# A minibinder for 3-hydroxylacyl-ACP dehydratase

A leucine on an exposed strand marks this site on 3-hydroxylacyl-ACP dehydratase from Pseudonocardiaceae. The binder's first strand pairs with that strand, while its first and fourth helices lie alongside. All structures here are computed, and each substitution's effect is inferred from a predicted complex rather than measured.

Target: MSFYLVDRIDSLIPGQSVLARKSLSGNEDYWRWDGGSAHLPAELLLESLCQAGSWLVLASTDFGRRAALLSVDEVDCPGTARAGDVLRIHGSVESLGERTAALSGVVSVRGTPVLAARGILCALVPAARLEDPAHTMRRYEALCGRERST

Starting binder: GKKEIPFRIRMRKKNPDGTIQDIDEVIRVEVDEDIDPVDYFKQLIDDPEKLEEFVKIATGGKNFEEALKVVRENPDPRYILILILDVLLSN

Structure prediction before any mutation:
């Protein structure tokens, strides 16, 4: 099973914010049924924000650090997301230190929030222990939609 | 000496039918006095037995085999806590 919950990074300002998206095809393995229809569980809405936030941390640390989730102070899930929806994922840096970062963000569908989180506390782990930097840079550029002449 | 490190997620879900589900998951691990949360996650990356121990603590034994399988298939520390939470709440 793979938890890819960011398809595209629409904009990213290192040290500040990220705007990303995920199109929900309905073919994913993690849908929940609520008595008549399938929806994306709130935990995976949170994960989509955490994945976008991890890219923000990577880009904000010259791809030297990845974020590992330690805690979340508060998550509100006022809505749901379903097949055919596009998640709009907005993450922001609350603080960025040497060993930790704090993030916040909102996930929306068609302009309406479905999840909001604050006080997302993360450990900063050396990225080279988890991944090949060249591969990570290629993934980042692909997510940003940067098409290059080859 | 020993100390405890808490890993906490607080979530309030407002379902479409108006009901509210409050989730306050706290995973407490006992570590030597000089280990902080960042050091602990670095140890989880490097030590499969410590990762298994963390999953056992986090789940309290509930759905342990399922949670361990999911974590082992996705051993990235950015996802460990979220993946365990997903297993605990999906059933």
């Amino acid at each position: 099973m793979s938890f890819y919950l960011v398809d595209r990074i629409d904009s990213l300002i290192p040290g500040q914010s990220v705007l990303a998206r995920k199109s929900l095809s309905g073919n994913e393995d993690y849908w929940r049924w609520d008595g008549g229809s399938a929806h994306l569980p709130a935990e995976l809405l949170l994960e989509s924000l955490c994945q976008a936030g991890s890219w923000l941390v990577l880009a904000s640390t010259d791809f030297g650090r990845r974020a590992a989730l330690l805690s979340v102070d508060e998550v509100d899930c006022p809505g749901t997301a379903r097949a055919g929806d596009v998640l709009r994922i907005h993450g922001s840096v609350e603080s960025l230190g040497e060993r930790t970062a704090a993030l916040s963000g909102v996930v929306s569908v068609r302009g309406t929030p479905v999840l909001a989180a604050r006080g997302i506390l993360c450990a900063l782990v050396p990225a080279a222990r988890l991944e090949d930097p060249a591969h990570t840079m290629r993934r980042y550029e692909a997510l940003c939609g940067r098409e290059r002449s080859t | 000496g020993k100390k405890e490190i808490p890993f906490r997620i607080r979530m309030r879900k407002k379902n479409p039918d108006g009901t509210i589900q409050d989730i306050d998951e706290v995973i407490r691990v006992e570590v030597d006095e000089d280990i902080d949360p960042v050091d602990y996650f670095k140890q989880l990356i490097d030590d499969p037995e410590k990762l298994e121990e963390f999953v056992k603590i986090a789940t309290g034994g509930k759905n342990f085999e399922e949670a361990l399988k999911v974590v082992r298939e996705n051993p990235d520390p950015r996802y460990i806590l979220i993946l365990i939470l997903d297993v605990l709440l999906s059933n």

That leucine is the target's Leu70. Each trial makes substitutions in the parent sequence, meaning the best binder so far.

## Around the target's Leu70

Q: What's Pro16Gln + Leu81Asn + Leu83Phe likely to do to binding?

A: Likely diminish it. In the parent, loop residue Pro16 grazes the target's Thr80. On helix 4, Leu81 brushes the target's Leu69 and Leu70, and Leu83 rests on its Phe3. Polar asparagine may suit the leucines poorly, but the variant has no reliable pose to inspect.

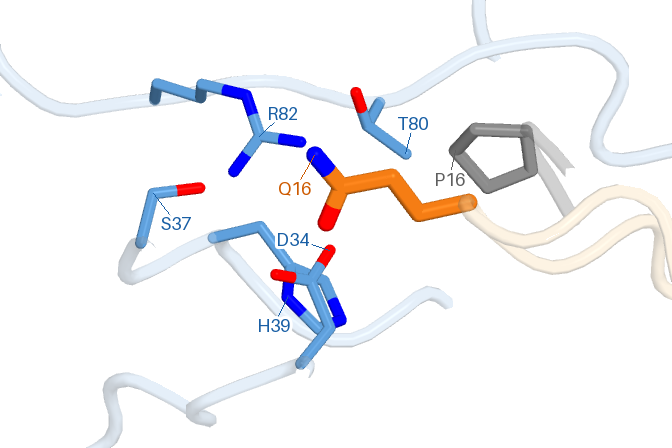
Pro16Gln overlaid on the parent's pose near target Asp34 and Thr80, with the old side chain gray, the new one orange and target residues blue. In every panel, a dashed line is a polar contact in that particular model; the text follows the consensus of the predictions, so the two can differ.

Q: Does the Phe7Gln + Phe41Met variant bind more tightly or more loosely than the parent sequence?

A: Far more loosely, the prediction says. Phe7 on strand 1 and Phe41 on helix 1 both cover the target's Leu70. With both rings gone, the model cannot place the binder with confidence, suggesting that this leucine needs nonpolar cover.

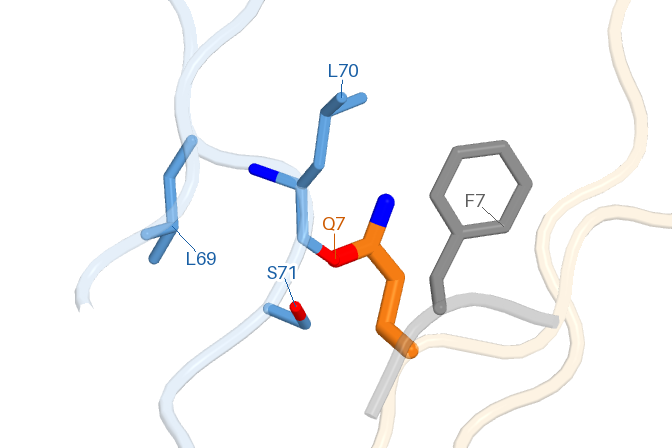
Phe7Gln beside target Leu69, Leu70 and Ser71.

Q: True or false: compared with the parent sequence, Lys42Arg changes binding very little.

A: False; predicted binding deteriorates sharply. Lys42 on helix 1 only skims the target's Arg129, and the variant's placement is uncertain. A bulkier positive group may sit badly near that arginine, though so faint a contact hardly explains so large a loss.

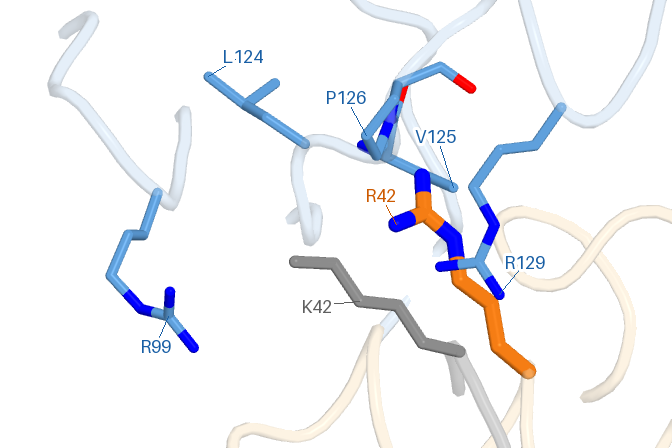
Lys42Arg overlaid on the parent's pose near target Arg99 and Arg129.

Q: Relative to the parent sequence, would Ile23Met + Phe41Tyr be expected to raise or lower binding?

A: Raise it, most likely, and both substitutions carry forward. Tyr41 keeps the ring against the target's Leu70 and also reaches its Ala68 and Leu69. Position 23, on strand 2, barely meets the target's Glu43 either way, so tyrosine is the likelier, though unproven, cause. Binder Asn74 loses touch with target Phe3, as does binder Arg78 with target Ala67.

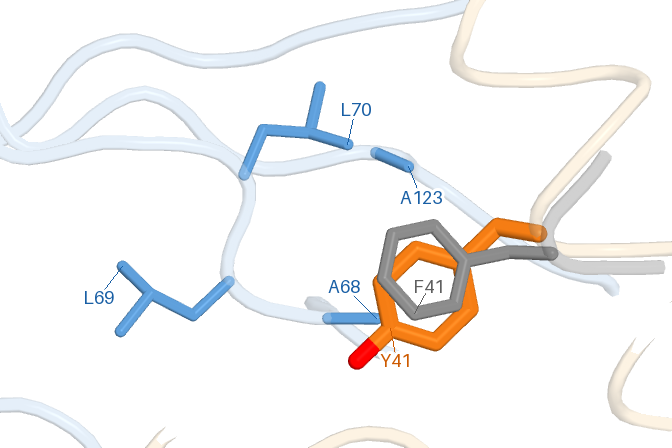
Phe41Tyr among target Ala68, Leu69, Leu70 and Ala123.

## The paired strands and their neighbors

Q: What's Arg12Leu + Asp46Glu + Asp76Asn likely to do to binding?

A: Likely diminish it greatly, leaving no dependable pose. The backbone of Arg12, on strand 1, hydrogen-bonds to the target's Val75 and Cys77. Asp46 on helix 1 and Asp76 in a loop form salt bridges to the target's Arg129 and Arg66, respectively. Asparagine gives up one charge and glutamate moves the other, so either bridge could suffer.

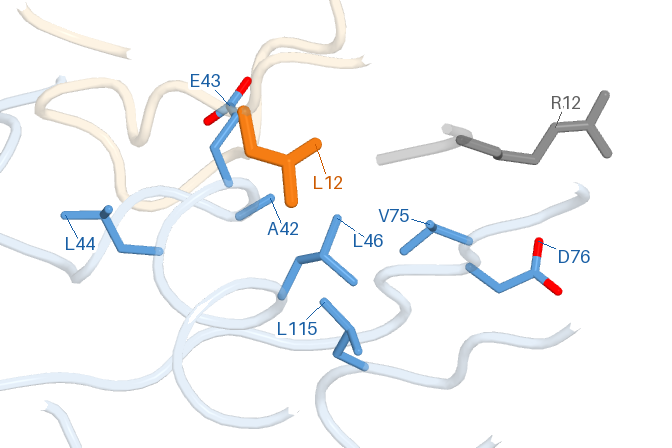
Arg12Leu overlaid on the parent's pose near target Val75 and Asp76.

Q: Could you tell me whether Met11Gln makes binding tighter or looser than in the parent sequence?

A: Much looser, as modelled. Met11 extends from strand 1 onto the target's Val75 and Cys77. Glutamine is similar in length, yet yields no trustworthy pose, probably because its polar amide is a poor partner for these nonpolar residues.

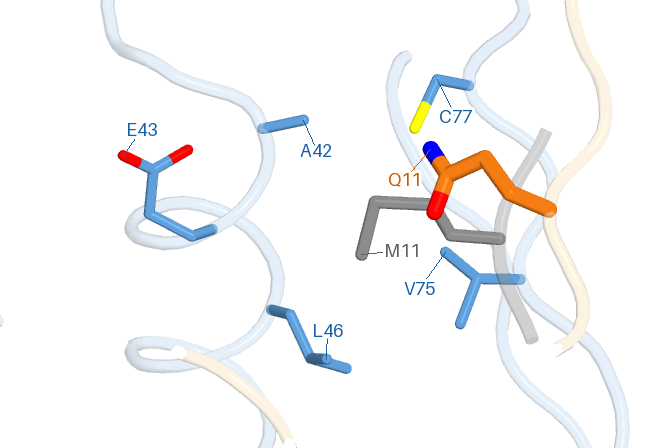
Met11Gln near target Ala42, Val75 and Cys77.

Q: True or false: Phe7Glu + Pro77Ile + Leu89Ile leaves binding much as it is in the parent sequence.

A: False; computed binding falls steeply, and the pose becomes unreliable. Phe7 lies on the target's Leu70, while helix 4 residues Pro77 and Leu89 meet its Leu130 and Glu43, respectively. Putting a charge against Leu70 is a plausible culprit, though the isoleucines may contribute.

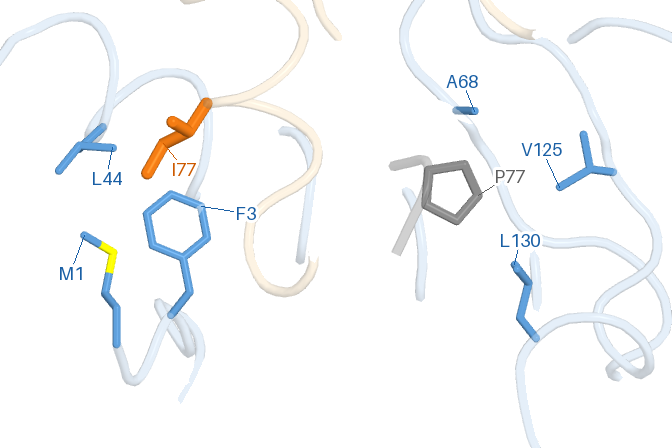
Pro77Ile overlaid on the parent's pose near target Val125 and Leu130.

Q: Should Arg10Ile + Pro37Leu raise or lower binding relative to the parent sequence?

A: Lower it, most likely by a lot. Arg10 pairs through its backbone with the target's Val72 and Val75 and lays its side chain on the target's Asp73. Pro37, on helix 1, touches the target's Leu70. No credible pose emerges; losing a positive charge beside the aspartate or a rigid proline in the helix could each matter.

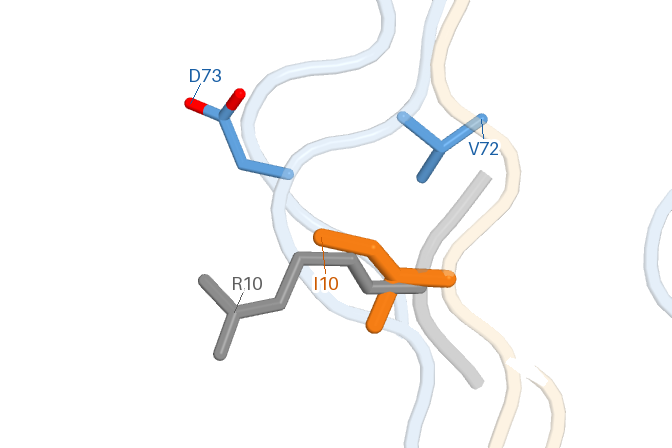
Arg10Ile overlaid on the parent's pose beside target Val72 and Asp73.

Q: What's the likely effect of Met11Val + Asp76Glu + Leu83Val on binding?

A: Likely a decline. Val11 only grazes the target's Val75, where methionine covers both that residue and Cys77, and Val83 has no lasting hold on the target's Phe3. Glu76 preserves the salt bridge to the target's Arg66. Binder Lys13 and Tyr79 also slip from target Ala42 and Gln51, respectively. The valines seem too short, although neither is tested alone.

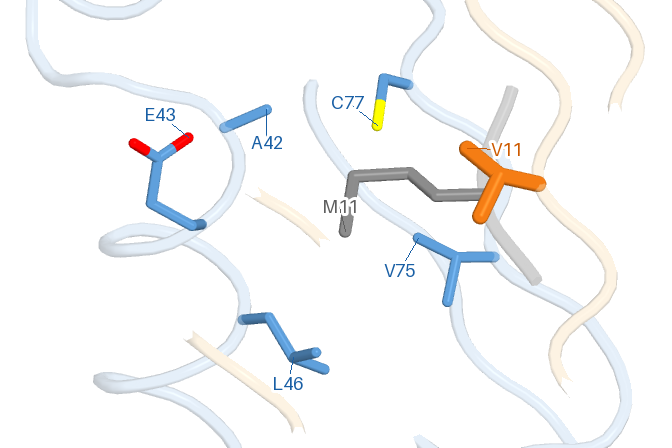
Met11Val near target Ala42, Val75 and Cys77.

Q: Does the Arg10Tyr + Pro77Met + Arg78Asn variant bind more tightly or more loosely than the parent sequence?

A: Far more loosely, by prediction. In the parent, Arg10 lies on the target's Asp73 and Pro77 on its Leu130. Arg78, on helix 4, hydrogen-bonds to the target's Ser54 but sits near the like-charged Arg66. The variant finds no convincing pose, so the cause stays unresolved.

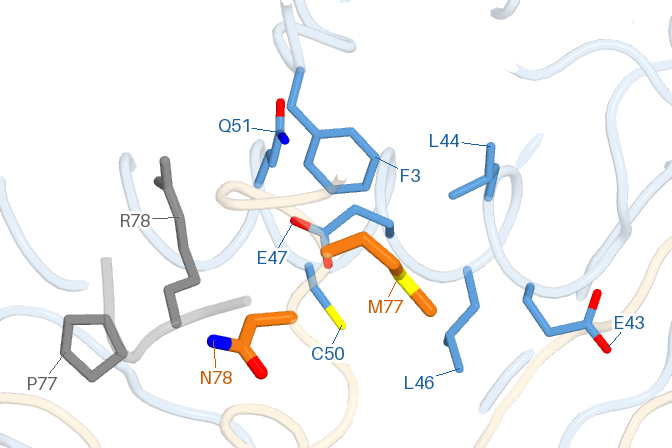
Arg78Asn and Pro77Met overlaid on the parent's pose near target Phe3, Glu47, Cys50 and Gln51.

Q: True or false: next to the parent sequence, Arg12Leu + Lys13Tyr + Val38Asp makes little difference to binding.

A: False; binding is predicted to weaken greatly, with no secure placement. Beside the strand-pairing Arg12, Lys13 rests on the target's Ala42 and Cys77 and forms a salt bridge to its Glu43. Val38, on helix 1, touches the target's Arg99 and Ala123. Tyrosine cannot keep the bridge, and aspartate puts a charge near the alanine; either may be costly.

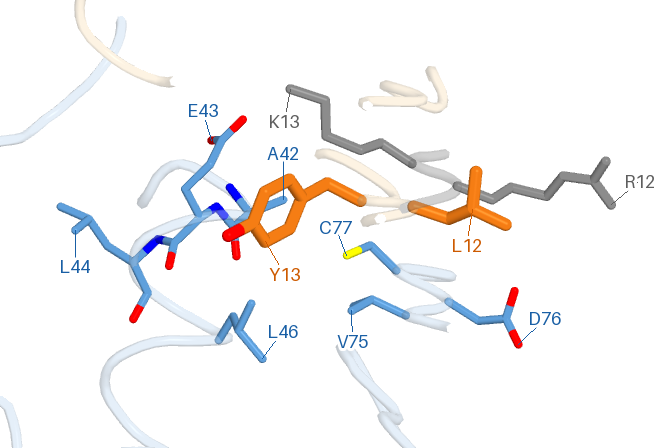
Lys13Tyr and Arg12Leu overlaid on the parent's pose near target Glu43, Val75 and Cys77.

## Helix 1 and the nearby target surface

Q: Relative to the parent sequence, would Lys42Glu be expected to raise or lower binding?

A: Raise it, most likely, so Glu42 joins the parent sequence. Lysine sits close to the target's similarly charged Arg99, whereas glutamate lies against its Arg129 and forms a salt bridge. Binder Tyr41 also gains contact with target Ala123 and Val125. Alongside the Lys42Arg result, this suggests that the region prefers a negative partner.

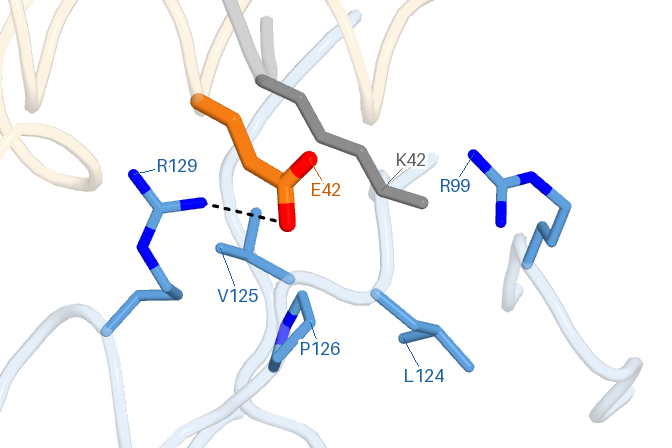
Lys42Glu near target Arg99, Pro126 and Arg129.

Q: What's Glu42Tyr + Arg78Tyr + Leu89Phe likely to do to binding?

A: Likely diminish it. Tyr42 spreads over the target's Val125, Pro126 and Arg129 but forfeits the salt bridge. Tyr78 trades the target's Arg66 for its Cys50, Ser54 and Ala67 through Leu69, and Phe89 keeps leucine's contact with target Glu43. Binder Tyr41 lets go of target Leu69 and Ala123. The added packing apparently fails to repay these losses.

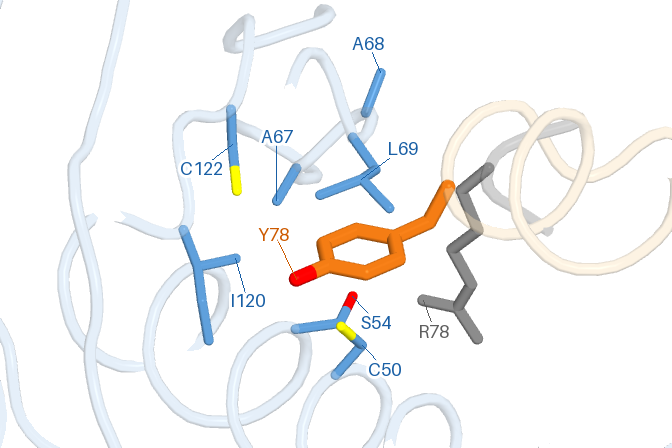
Arg78Tyr among target Cys50, Ser54, Ala67, Ala68 and Leu69.

Q: Would you tell me whether the Phe7Tyr variant binds more tightly or more loosely than the parent sequence?

A: More loosely, the model indicates. The ring still meets the target's Leu70, but binder Arg8 loses its backbone hydrogen bond to that leucine and binder Pro37 loses its contact there. Binder Tyr41 leaves target Leu69, while binder Ile45 gains target Val125. The extra hydroxyl may nudge a close-fitting cluster out of place.

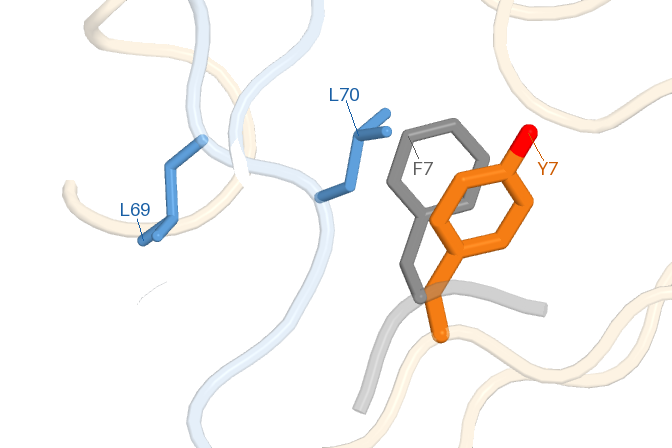
Phe7Tyr beside target Leu69 and Leu70.

## Along helix 4

Q: True or false: compared with the parent sequence, Met23Ile + Arg78Tyr + Leu81Tyr changes binding very little.

A: False; predicted binding improves, and all three substitutions stay. Tyr78 lies on the target's Arg66, Ala68 and Leu130 without arginine's charge repulsion. Tyr81 touches the target's Leu69 more lightly than leucine does, and position 23 makes no persistent contact. Relief of repulsion may help, but Arg78Tyr also appears in the previous losing combination with Glu42Tyr, so its company matters.

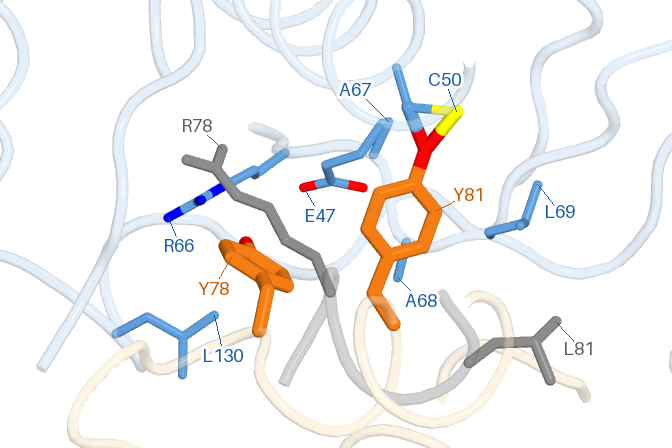
Arg78Tyr and Leu81Tyr near target Arg66, Ala68, Leu69 and Leu130.

Q: Would Tyr78Ser + Ile80Val + Asp86Tyr be expected to raise or lower binding relative to the parent sequence?

A: Raise it, most likely, and this becomes the parent sequence. Asp86 sits near the target's like-charged Glu43. Tyr86 instead nestles among the target's Met1, Phe3, Tyr30, Arg32, Pro41 and Leu44, hydrogen-bonding to Arg32 and the Tyr30 backbone. Ser78 hydrogen-bonds to target Arg66 and keeps Ala68, while position 80 stays clear. Binder Ser90 gains target Arg32 and Pro41, though binder Tyr41 loses packing on target Leu69. Filling the pocket looks like the main benefit, but is not isolated.

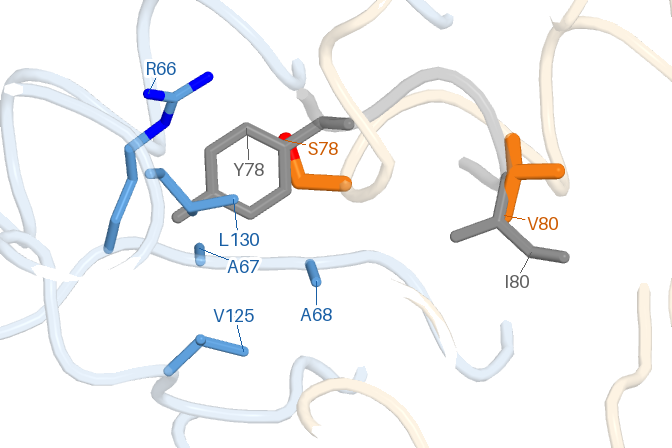
Tyr78Ser and Ile80Val near target Arg66, Ala68 and Leu130.

Q: What's Arg8Tyr + Ile82His likely to do to binding?

A: Likely diminish it greatly. Ile82 fits among the target's Glu43, Leu46, Glu47 and Leu69, whereas the more polar His82 meets only its Phe3. On strand 1, Tyr8 adds a hydrogen bond to target Asp73 but loses the backbone bond to Leu70. Binder Tyr41 also leaves that leucine, and binder Lys13 and Pro16 lose contacts, suggesting a broadly disturbed fit.

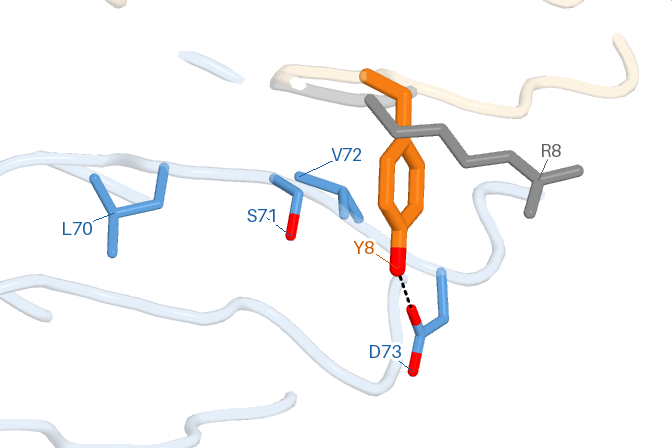
Arg8Tyr along target Leu70, Ser71, Val72 and Asp73.

Q: Does the Pro16Asn + Ile82Val + Leu83Tyr variant bind more tightly or more loosely than the parent sequence?

A: More loosely, as computed. Val82 retains the target's Glu47 and Leu69 but misses its Glu43 and Leu46, and Asn16 only brushes the target's Asp34, where proline sits firmly. Tyr83 adds target Glu47 to its Phe3 contact, and binder Ser78 gains a backbone bond to target Leu69. These gains seem insufficient to offset the thinner packing.

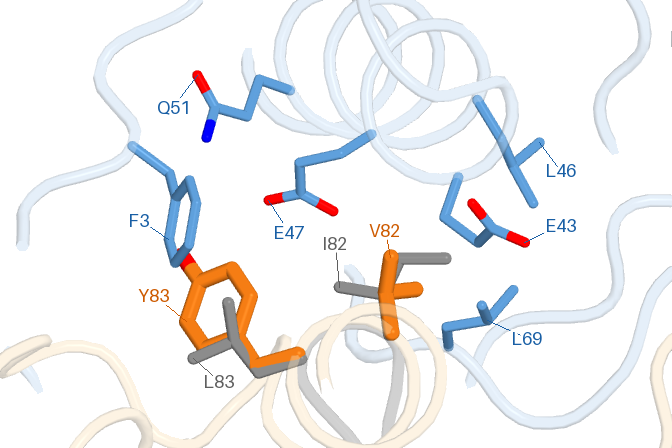
Ile82Val and Leu83Tyr near target Phe3, Leu46, Glu47 and Leu69.

## The interface as a whole

The best design differs from the start by Phe41Tyr + Lys42Glu + Arg78Ser + Ile80Val + Leu81Tyr + Asp86Tyr. It is predicted to bind far better, with a confidently modelled interface.

Best binder: GKKEIPFRIRMRKKNPDGTIQDIDEVIRVEVDEDIDPVDYYEQLIDDPEKLEEFVKIATGGKNFEEALKVVRENPDPSYVYILILYVLLSN

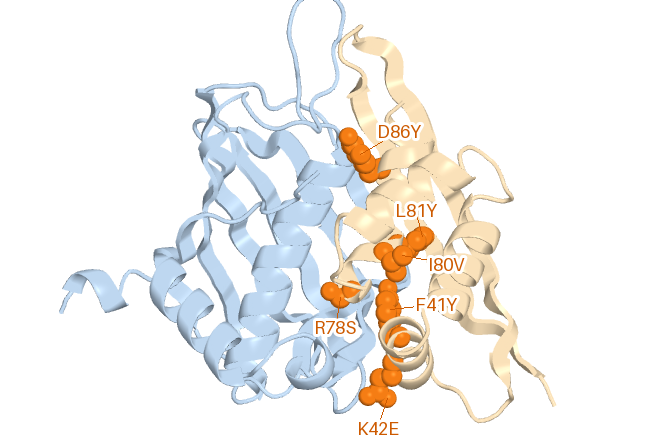
The final complex, with the target pale blue, the binder pale orange and side chains that differ from the start as orange spheres.

The predictions favor a strand whose backbone, at binder positions 8, 10, 12 and 14, pairs with the target from Leu70 to Cys77. They favor close nonpolar cover for the target's Leu70 from binder Phe7, Pro37 and Tyr41, and a long nonpolar side chain at binder position 11. Single substitutions argue against a hydroxyl on the ring at 7 and an amide at 11.

The target's arginines appear to want acids: binder Glu42 and Asp46 for Arg129, Asp36 and Asp39 for Arg99, and Asp76 for Arg66. Positive charge at binder position 42 is best avoided, while binder Lys13 suits the target's Glu43.

On helix 4, where the evidence comes from combined substitutions, the predictions favor a small hydrogen-bonding residue at 78, isoleucine at 82, leucine at 83 and tyrosine at 86 to fill the pocket by the target's Phe3 and Tyr30. They disfavor shortening the nonpolar side chains here, or buying extra contacts elsewhere at the cost of strand pairing or a salt bridge.